# Shaping an antibody against the YdaS antitoxin

A lysine stands on a loop of YdaS, the antitoxin of the gammaproteobacterial YdaST toxin-antitoxin system, and that loop joins neighboring helices to form the site for an antibody Fv.

Target: MNIYQQLVKHFNSQLATAAALNVDQSTVSGWVRGKHGMSAITAIKAERLTGGAFKATQLCSELSELASAEMNFTQKQAK

Starting heavy and light chains: VH: QVQLKESGPGLVAPSQSLSITCTVSGFSFTFTADNWVRQPPGKGLEWLGMIRSDGDTRYNSALKSRLSISKDNSKSQVFLKMNSLHTDDTARYYCARIQRMGMLYWGQGTTLTVSS VL: DIQMTQSPASLSASVGETVTITCRASGNIEKFLAWYQQKQGKSPQLLVYYASNLEDGVPSRFSGSGSGTQYSLKINSLQPEDFGSYYCQHHYPYGSTFGGGTKLEIK

Co-folded model of the target and the binder:
């Protein structure tokens, strides 16, 4: 089960996930199917709404890159 | 139907250390946030700290110097260690797992008495 | 850290009455607040999450409301099984704070 499928299970359904994150259900379906990624704003909201069970940096790779730059580590070398 | 169960020593002397294990059973999630909460007799709930599935921890700032939370994902276990025990640390200790923006799953708790 | 002030500390009411328990946060907690019921000798049980969402299986006579720094749990038409302790909880990224609790006694 990928991270977005687990997030959907965390909220019980795609519909409930969409309502909690204030997005269309089709957007949630797109995450689950791998058609598109989660935005940084939505990922930060999901981290807060799940009490930290999901990190924004796990949900959105752009945030992972930003977090590494803030720590002054070379992102490309750390990968 | 996640189930949590705490196990600990029951009675410990002052200045010693507490070690409590939370064993999680039921279905397995990759992404979790597990919490420790205590309740002194006749008093309210006090959050102690949390650990995420990747090992990242956070602690109650008032107790941080005495707390250590760790986990073993392969055994579905979460561990609480508290050093330099005082009689004020006498309480029921719970582990709890977050789901749907709240601590949905709680263990039954285990009682710690700190007494000489 | 955010401090949670819960009131009242204790409350007596008759079956069939409506009661309200309140929590005030020391700063804006943006509805990241949950309510728990704890019956004597039992573990806490989640009632409400995100200020106003009722957990599955919780009777509809319970409701949560609030925003900013002020939040409330309302229990309509009290039943004998509703007595016990109630706690609010603010959870924030990587942390949590409980209110002091409210002991509800049924007359």
């Amino acid at each position: 089960m990928n991270i977005y499928q687990q997030l959907v299970k965390h909220f019980n359904s795609q519909l409930a996930t969409a309502a909690a994150l204030n997005v269309d259900q089709s957007t949630v379906s797109g995450w689950v199917r791998g058609k598109h990624g989660m935005s940084a704003i939505t990922a930060i909201k999901a981290e807060r709404l799940t009490g930290g069970a999901f990190k924004a940096t796990q949900l959105c790779s752009e945030l992972s890159e930003l977090a590494s730059a803030e720590m002054n580590f070379t992102q490309k070398q750390a990968k | 139907q996640v189930q949590l169960k705490e196990s600990g020593p029951g009675l410990v002397a002052p200045s010693q250390s507490l070690s409590i294990t939370c064993t999680v059973s039921g279905f397995s999630f990759t992404f979790t946030a597990d919490n420790w909460v205590r309740q002194p007799p006749g008093k309210g709930l006090e959050w102690l700290g949390m650990i995420r599935s990747d090992g990242d921890t956070r602690y109650n700032s008032a107790l941080k110097s005495r707390l250590s939370i760790s986990k073993d994902n392969s055994k579905s276990q979460v561990f609480l260690k508290m050093n330099s025990l005082h009689t004020d640390d006498t309480a029921r200790y719970y582990c709890a797992r977050i789901q749907r923006m709240g601590m949905l799953y709680w263990g039954q708790g285990t009682t710690l008495t700190v007494s000489s | 850290d955010i401090q949670m002030t819960q009131s009242p500390a204790s409350l007596s009411a008759s079956v069939g009455e409506t009661v309200t328990i309140t929590c005030r946060a020391s700063g804006n907690i943006e509805k990241f607040l949950a309510w728990y019921q704890q019956k004597q000798g039992k573990s806490p049980q989640l009632l409400v999450y995100y200020a106003s969402n009722l957990e599955d299986g919780v009777p509809s006579r319970f409701s949560g409301s609030g925003s900013g720094t002020q939040y409330s749990l309302k229990i309509n038409s009290l039943q004998p099984e509703d007595f016990g302790s109630y706690y609010c909880q603010h959870h924030y990224p990587y942390g949590s704070t409980f209110g002091g609790g409210t002991k509800l006694e049924i007359k």

Every structure and binding effect here comes from computation, not measurement. Numbering is sequential along each chain. Antibody residues are called heavy or light; the rest are the target's.

## 1. Heavy M50L and D56E

In CDR-H2, heavy M50 grazes G51, while heavy D56 lies against K55 and forms a salt bridge with it. What is the expected outcome of these swaps?

Probably diminished binding. Heavy L50 loses touch, and heavy E56 keeps the bridge without the packing, suggesting a looser fit.

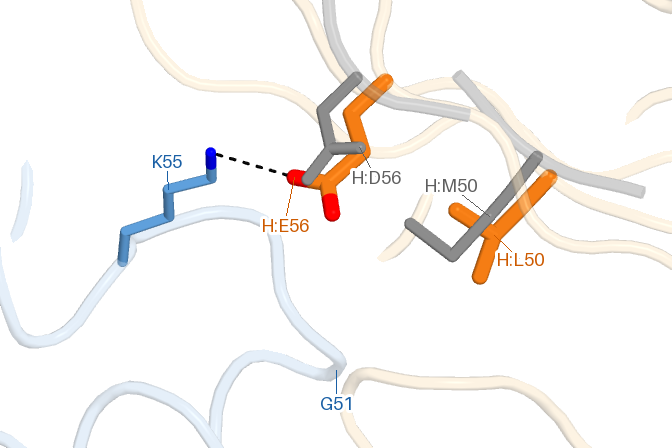
Heavy D56E and M50L near G51 and K55, with old side chains gray, new ones orange and target residues blue. In every panel, a dashed line is a polar contact in that particular model; the discussion ignores those that don't recur across predictions.

## 2. Heavy A33R and D54Y

Heavy A33 (CDR-H1) rests on A53, and heavy D54 (CDR-H2) pairs with K55. Is predicted binding diminished in this mutant?

Yes, greatly, and its placement becomes uncertain. Arginine may crowd the target loop, while tyrosine cannot balance the lysine's charge.

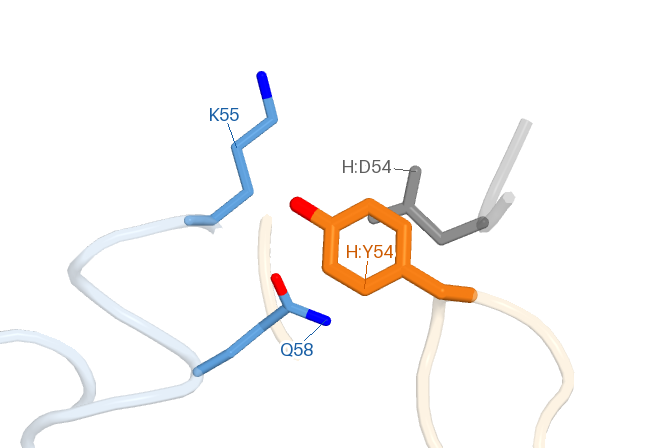
Heavy D54Y with K55 and Q58.

## 3. Light F32P and Y94L

Light F32 (CDR-L1) covers R48 and L49; light Y94 (CDR-L3) has no lasting contact. Would this mutant improve on the best design so far?

No, it is a predicted setback. Light P32 only brushes L49 and light L94 stays clear, so losing the aromatic cover probably hurts.

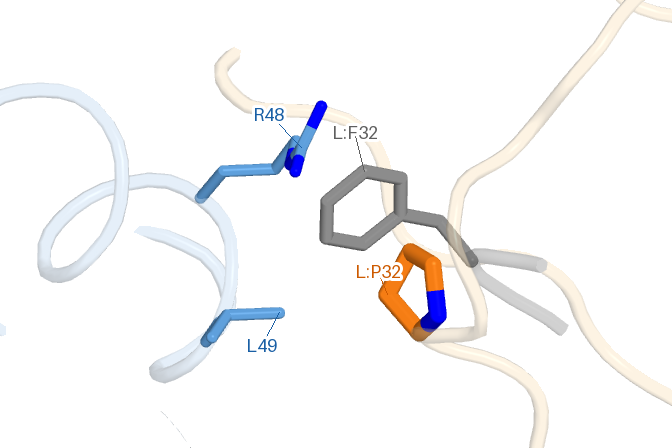
Light F32P with R48 and L49.

## 4. Heavy D54Q and D56Q

Both aspartates form salt bridges with K55. Do glutamines reduce the modelled hold?

Yes, sharply, leaving no reliable docking. Glutamine is polar but neutral, which suggests that K55 wants negative charge nearby.

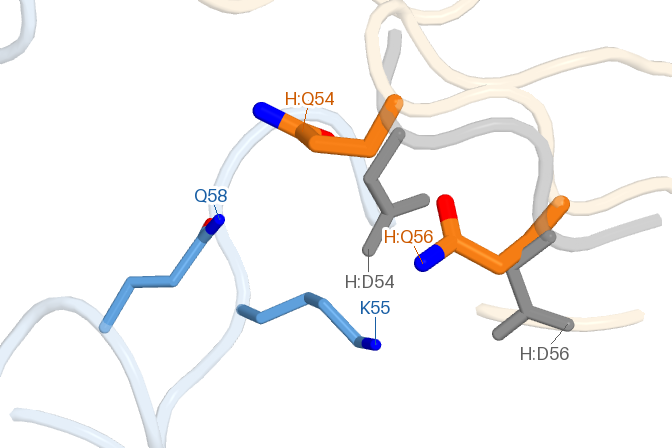
Heavy D54Q and D56Q with K55 and Q58.

## 5. Heavy F31K and M101V

Heavy F31 (CDR-H1) nestles among I3, Q6, F54 and Q58; heavy M101 (CDR-H3) touches F11 and L49. What should we expect?

Probably much weaker binding, with no settled position. Lysine seems ill suited to that partly hydrophobic patch, though valine may share the blame.

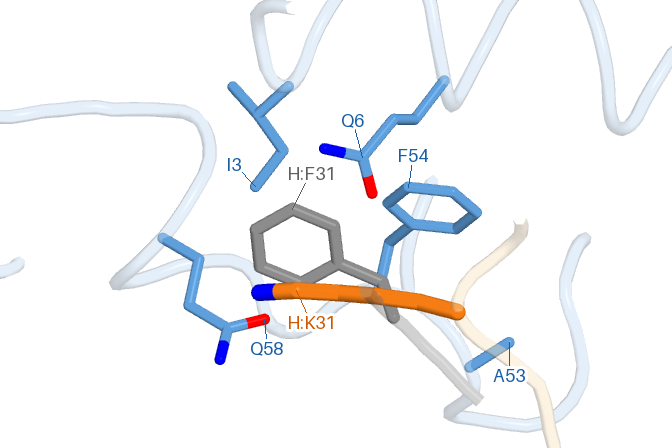
Heavy F31K with I3, Q6, F54 and Q58.

## 6. Heavy F29Y and A33Y

In CDR-H1, heavy F29 leans on K9 and heavy A33 on A53. Do tyrosines diminish predicted binding?

Yes, severely, and the complex becomes doubtful. Heavy F29Y adds only a hydroxyl, so the new ring at heavy 33 is the likelier obstacle.

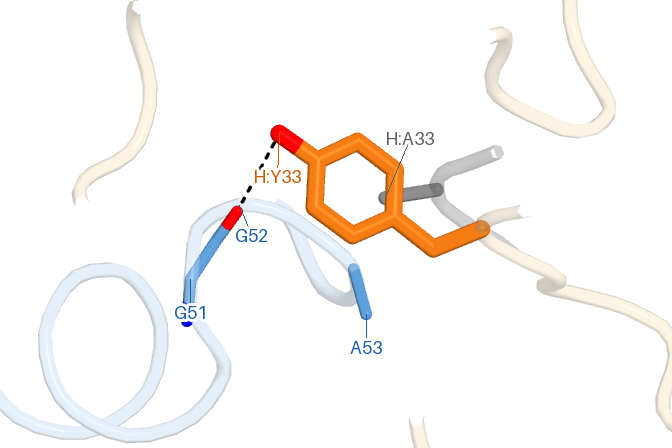
Heavy A33Y with G51, G52 and A53.

## 7. Heavy D54A and R100S, light F32T and H91R

Heavy D54 pairs with K55, and heavy R100 (CDR-H3) hydrogen-bonds to H10 and N12. Light F32 covers R48 and L49, while light H91 (CDR-L3) skims R48 and G51. Would these swaps be an improvement?

No, a large setback is predicted, without a dependable pose. Charge pairing and aromatic packing go together, so the cause cannot be isolated.

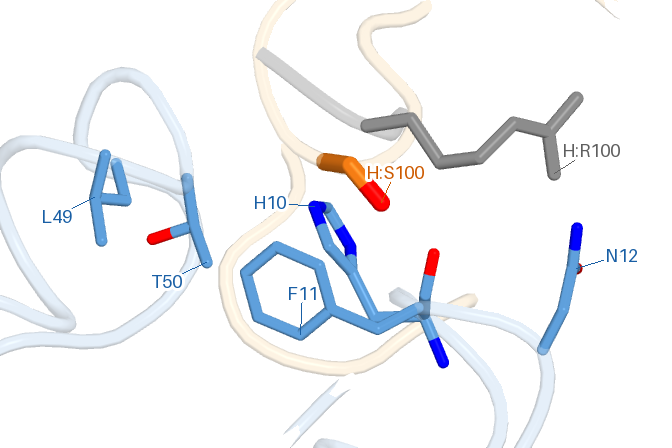
Heavy R100S, overlaid on the earlier pose, with H10, F11 and N12.

## 8. Heavy T30L and R52L

Heavy T30 (CDR-H1) hydrogen-bonds to Q6. Heavy R52 (CDR-H2) forms a salt bridge with E47 and bonds to the G52 backbone, but sits near the likewise positive K55. Do leucines reduce the hold?

No, the predicted hold becomes firmer, and both are kept. Heavy L30 lies against Q6, heavy L52 against G52 and K55, and heavy Q99 gains a bond to the H10 backbone. Packing may compensate for the lost polar contacts.

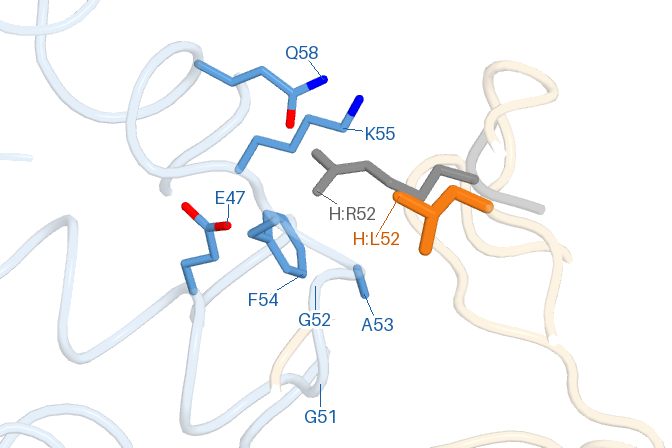
Heavy R52L with E47, G52 and K55.

## 9. Heavy A33V and light P93G

Heavy A33 touches A53, and light P93 (CDR-L3) sits against E47 and R48. What is the expected outcome?

Probably diminished binding. Heavy V33 reaches G52 as well, but light G93 loses contact and heavy L30 leaves Q6. Glycine removes proline's surface and may loosen the loop.

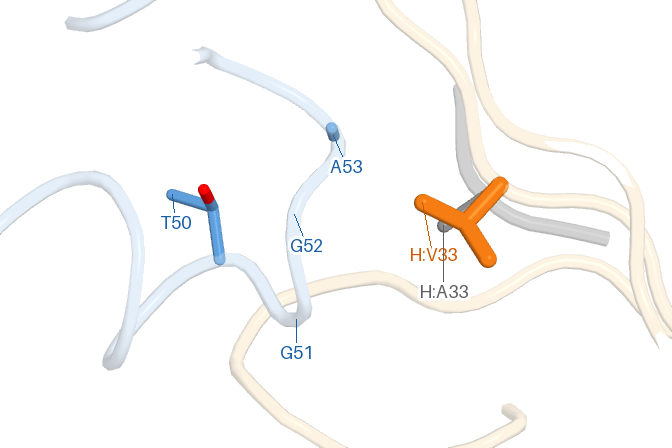
Heavy A33V with G52 and A53.

## 10. Heavy A33V and L52R

Heavy A33 again starts against A53, and heavy L52 against G52 and K55. Is predicted binding diminished?

No, it is enhanced, and both swaps carry forward. Heavy V33 spans G52 and A53, heavy R52 regains its bond to the G52 backbone, and light P93 reaches G52. Valine evidently can fit, pointing toward the glycine as the previous mutant's problem.

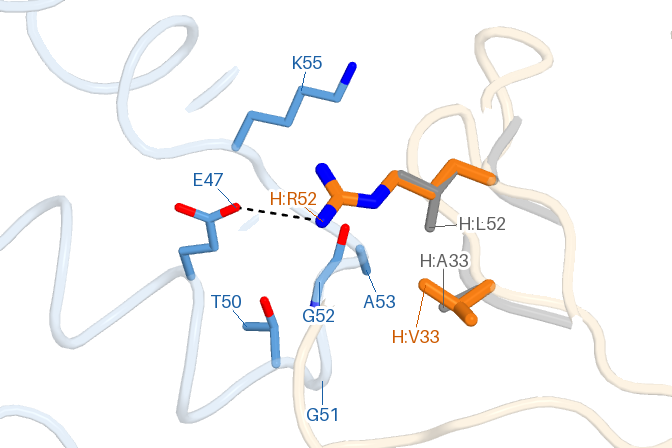
Heavy L52R and A33V with G52, A53 and K55.

## 11. Heavy D56A and light H91Y

Heavy D56 pairs with K55; light H91 now lies against G51 and hydrogen-bonds to its backbone. Would this mutant beat the best design so far?

No, it is a large predicted setback. Heavy A56 loses contact, light Y91 merely grazes R48, and heavy F31 slips off Q58. Losing polar anchors on the target loop plausibly explains it.

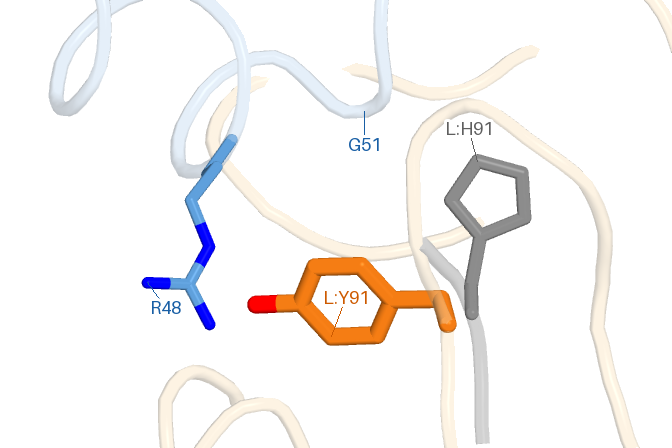
Light H91Y with R48 and G51.

## 12. Heavy F31N and I98M, light H91D and P93D

Heavy F31 fills its patch around F54, and heavy I98 (CDR-H3) brushes H10, T50 and G51. Light H91 holds G51, while light P93 meets E47, R48 and G52. Do these swaps weaken the modelled hold?

Yes, drastically, with no trustworthy placement. Asparagine offers little hydrophobic surface and the aspartates may repel E47, but no swap is tested alone.

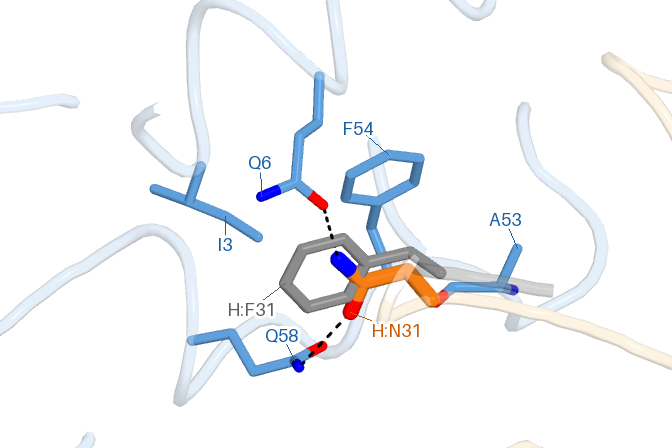
Heavy F31N with I3, Q6, F54 and Q58.

## 13. Heavy F27V and M101A

Heavy F27 (CDR-H1) rests on K9, and heavy M101 on L49. What is expected from shrinking both?

Probably improved binding, and both stay. Heavy V27 scarcely reaches K9, but heavy A101 bonds to L49 backbone to backbone. New hydrogen bonds also join the heavy S28 backbone to K9 and heavy R52 to the A53 backbone, and heavy Q99 settles against H10. Less bulk may allow a closer approach.

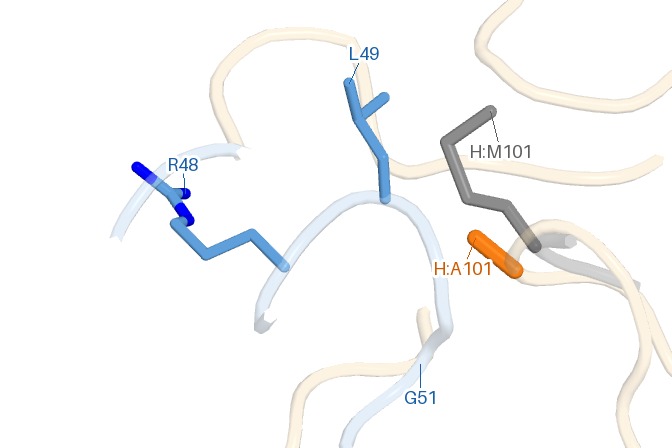
Heavy M101A with R48, L49 and G51.

## 14. Heavy Q99N and G102A, light E30D and K31N

In CDR-H3, heavy Q99 touches H10 and bonds to its backbone. In CDR-L1, light E30 pairs with R48. Heavy G102 and light K31 lack stable contacts. Is predicted binding diminished?

No, it is enhanced, and all four are adopted. Heavy N99 preserves the H10 contacts, light D30 adds packing to its salt bridge, and light Y50 bonds to the L49 backbone. Heavy A102 and light N31 remain clear. Shorter side chains may fit more snugly, though credit cannot be divided.

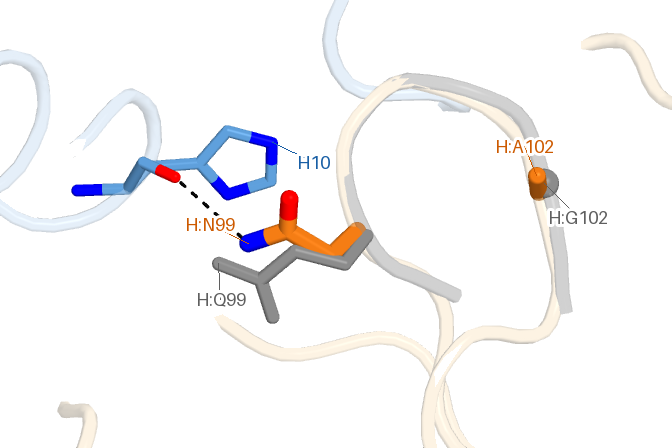
Heavy Q99N and G102A near H10.

## 15. Heavy V33F and light D30T

Heavy V33 sits on G52 and A53, and light D30 pairs with R48. Would this mutant be an improvement?

No, the prediction is far worse and the docking uncertain. As with arginine and tyrosine, heavy 33 probably lacks room, although the lost charge could contribute.

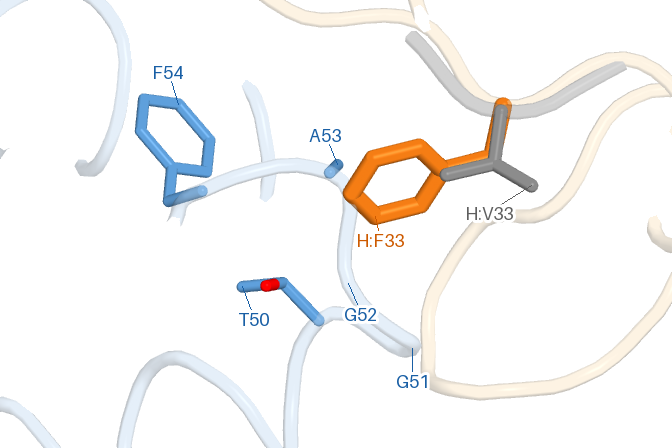
Heavy V33F, overlaid on the earlier pose, with G51, G52 and A53.

## 16. Heavy L30N and light D30S

Heavy L30 touches Q6, and light D30 holds R48. Do these swaps reduce the hold?

No, the predicted hold is about the same, and the best design so far stands. Heavy N30 still meets Q6, while light S30 loses R48. That salt bridge seems dispensable, unless asparagine offsets its loss.

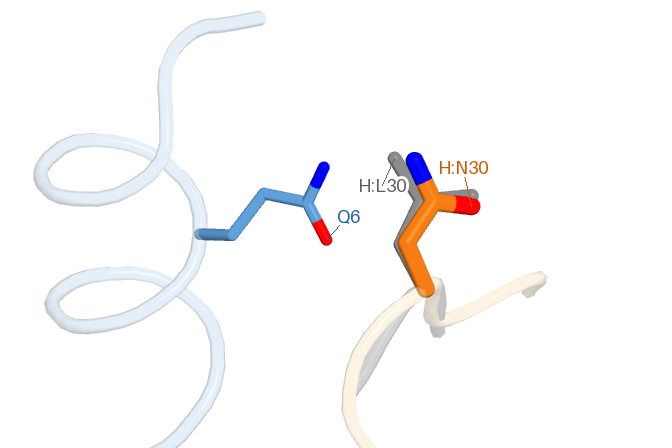
Heavy L30N with Q6.

## 17. Heavy T32N and A101Y

Heavy T32 (CDR-H1) grazes A53, and heavy A101 makes its backbone bond with L49. What is the expected outcome?

Probably greatly diminished binding. Heavy N32 still grazes A53, while heavy Y101 trades the bond for packing. Heavy R52 gains a bridge to E47, but light Y50 loses its L49 bond, and heavy N99 and light D30 lose their packing. The ring may wedge the surfaces apart.

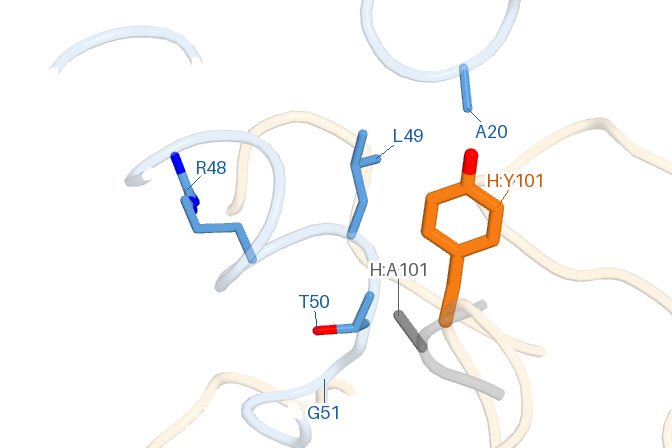
Heavy A101Y with R48, L49 and G51.

## What YdaS wants from a binder

The overall best is mutant 14, confidently modelled and predicted to bind far better than the start. It carries heavy F27V, T30L, A33V, Q99N, M101A and G102A, plus light E30D and K31N.

Final sequences: VH: QVQLKESGPGLVAPSQSLSITCTVSGVSFLFTVDNWVRQPPGKGLEWLGMIRSDGDTRYNSALKSRLSISKDNSKSQVFLKMNSLHTDDTARYYCARINRAAMLYWGQGTTLTVSS VL: DIQMTQSPASLSASVGETVTITCRASGNIDNFLAWYQQKQGKSPQLLVYYASNLEDGVPSRFSGSGSGTQYSLKINSLQPEDFGSYYCQHHYPYGSTFGGGTKLEIK

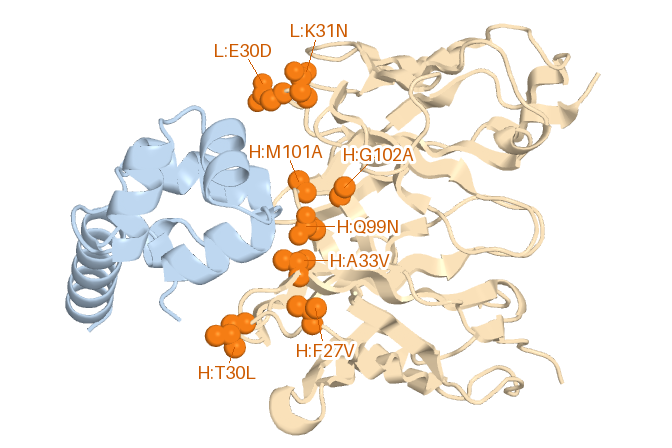
The final complex, with the target pale blue, the binder pale orange and changed side chains as orange spheres.

Since swaps came in groups, individual preferences are inferences. The predictions favor aspartates at heavy 54 and 56 for K55, phenylalanine at heavy 31 for the patch around I3 and F54, and another at light 32 over R48 and L49. Light H91 and P93 suit the stretch from E47 to G52.

They also favor compact side chains where the backbones approach: valine at heavy 33 and alanine at heavy 101. Hydrogen bonds to the target backbone, from heavy R52, N99 and A101 and light Y50 and H91, complete the fit. Heavy 30 and light 30 appear more tolerant.

The changes to avoid are bulk at heavy 33, a large ring at heavy 101, polar replacements for heavy F31, and neutralizing the acids that face K55.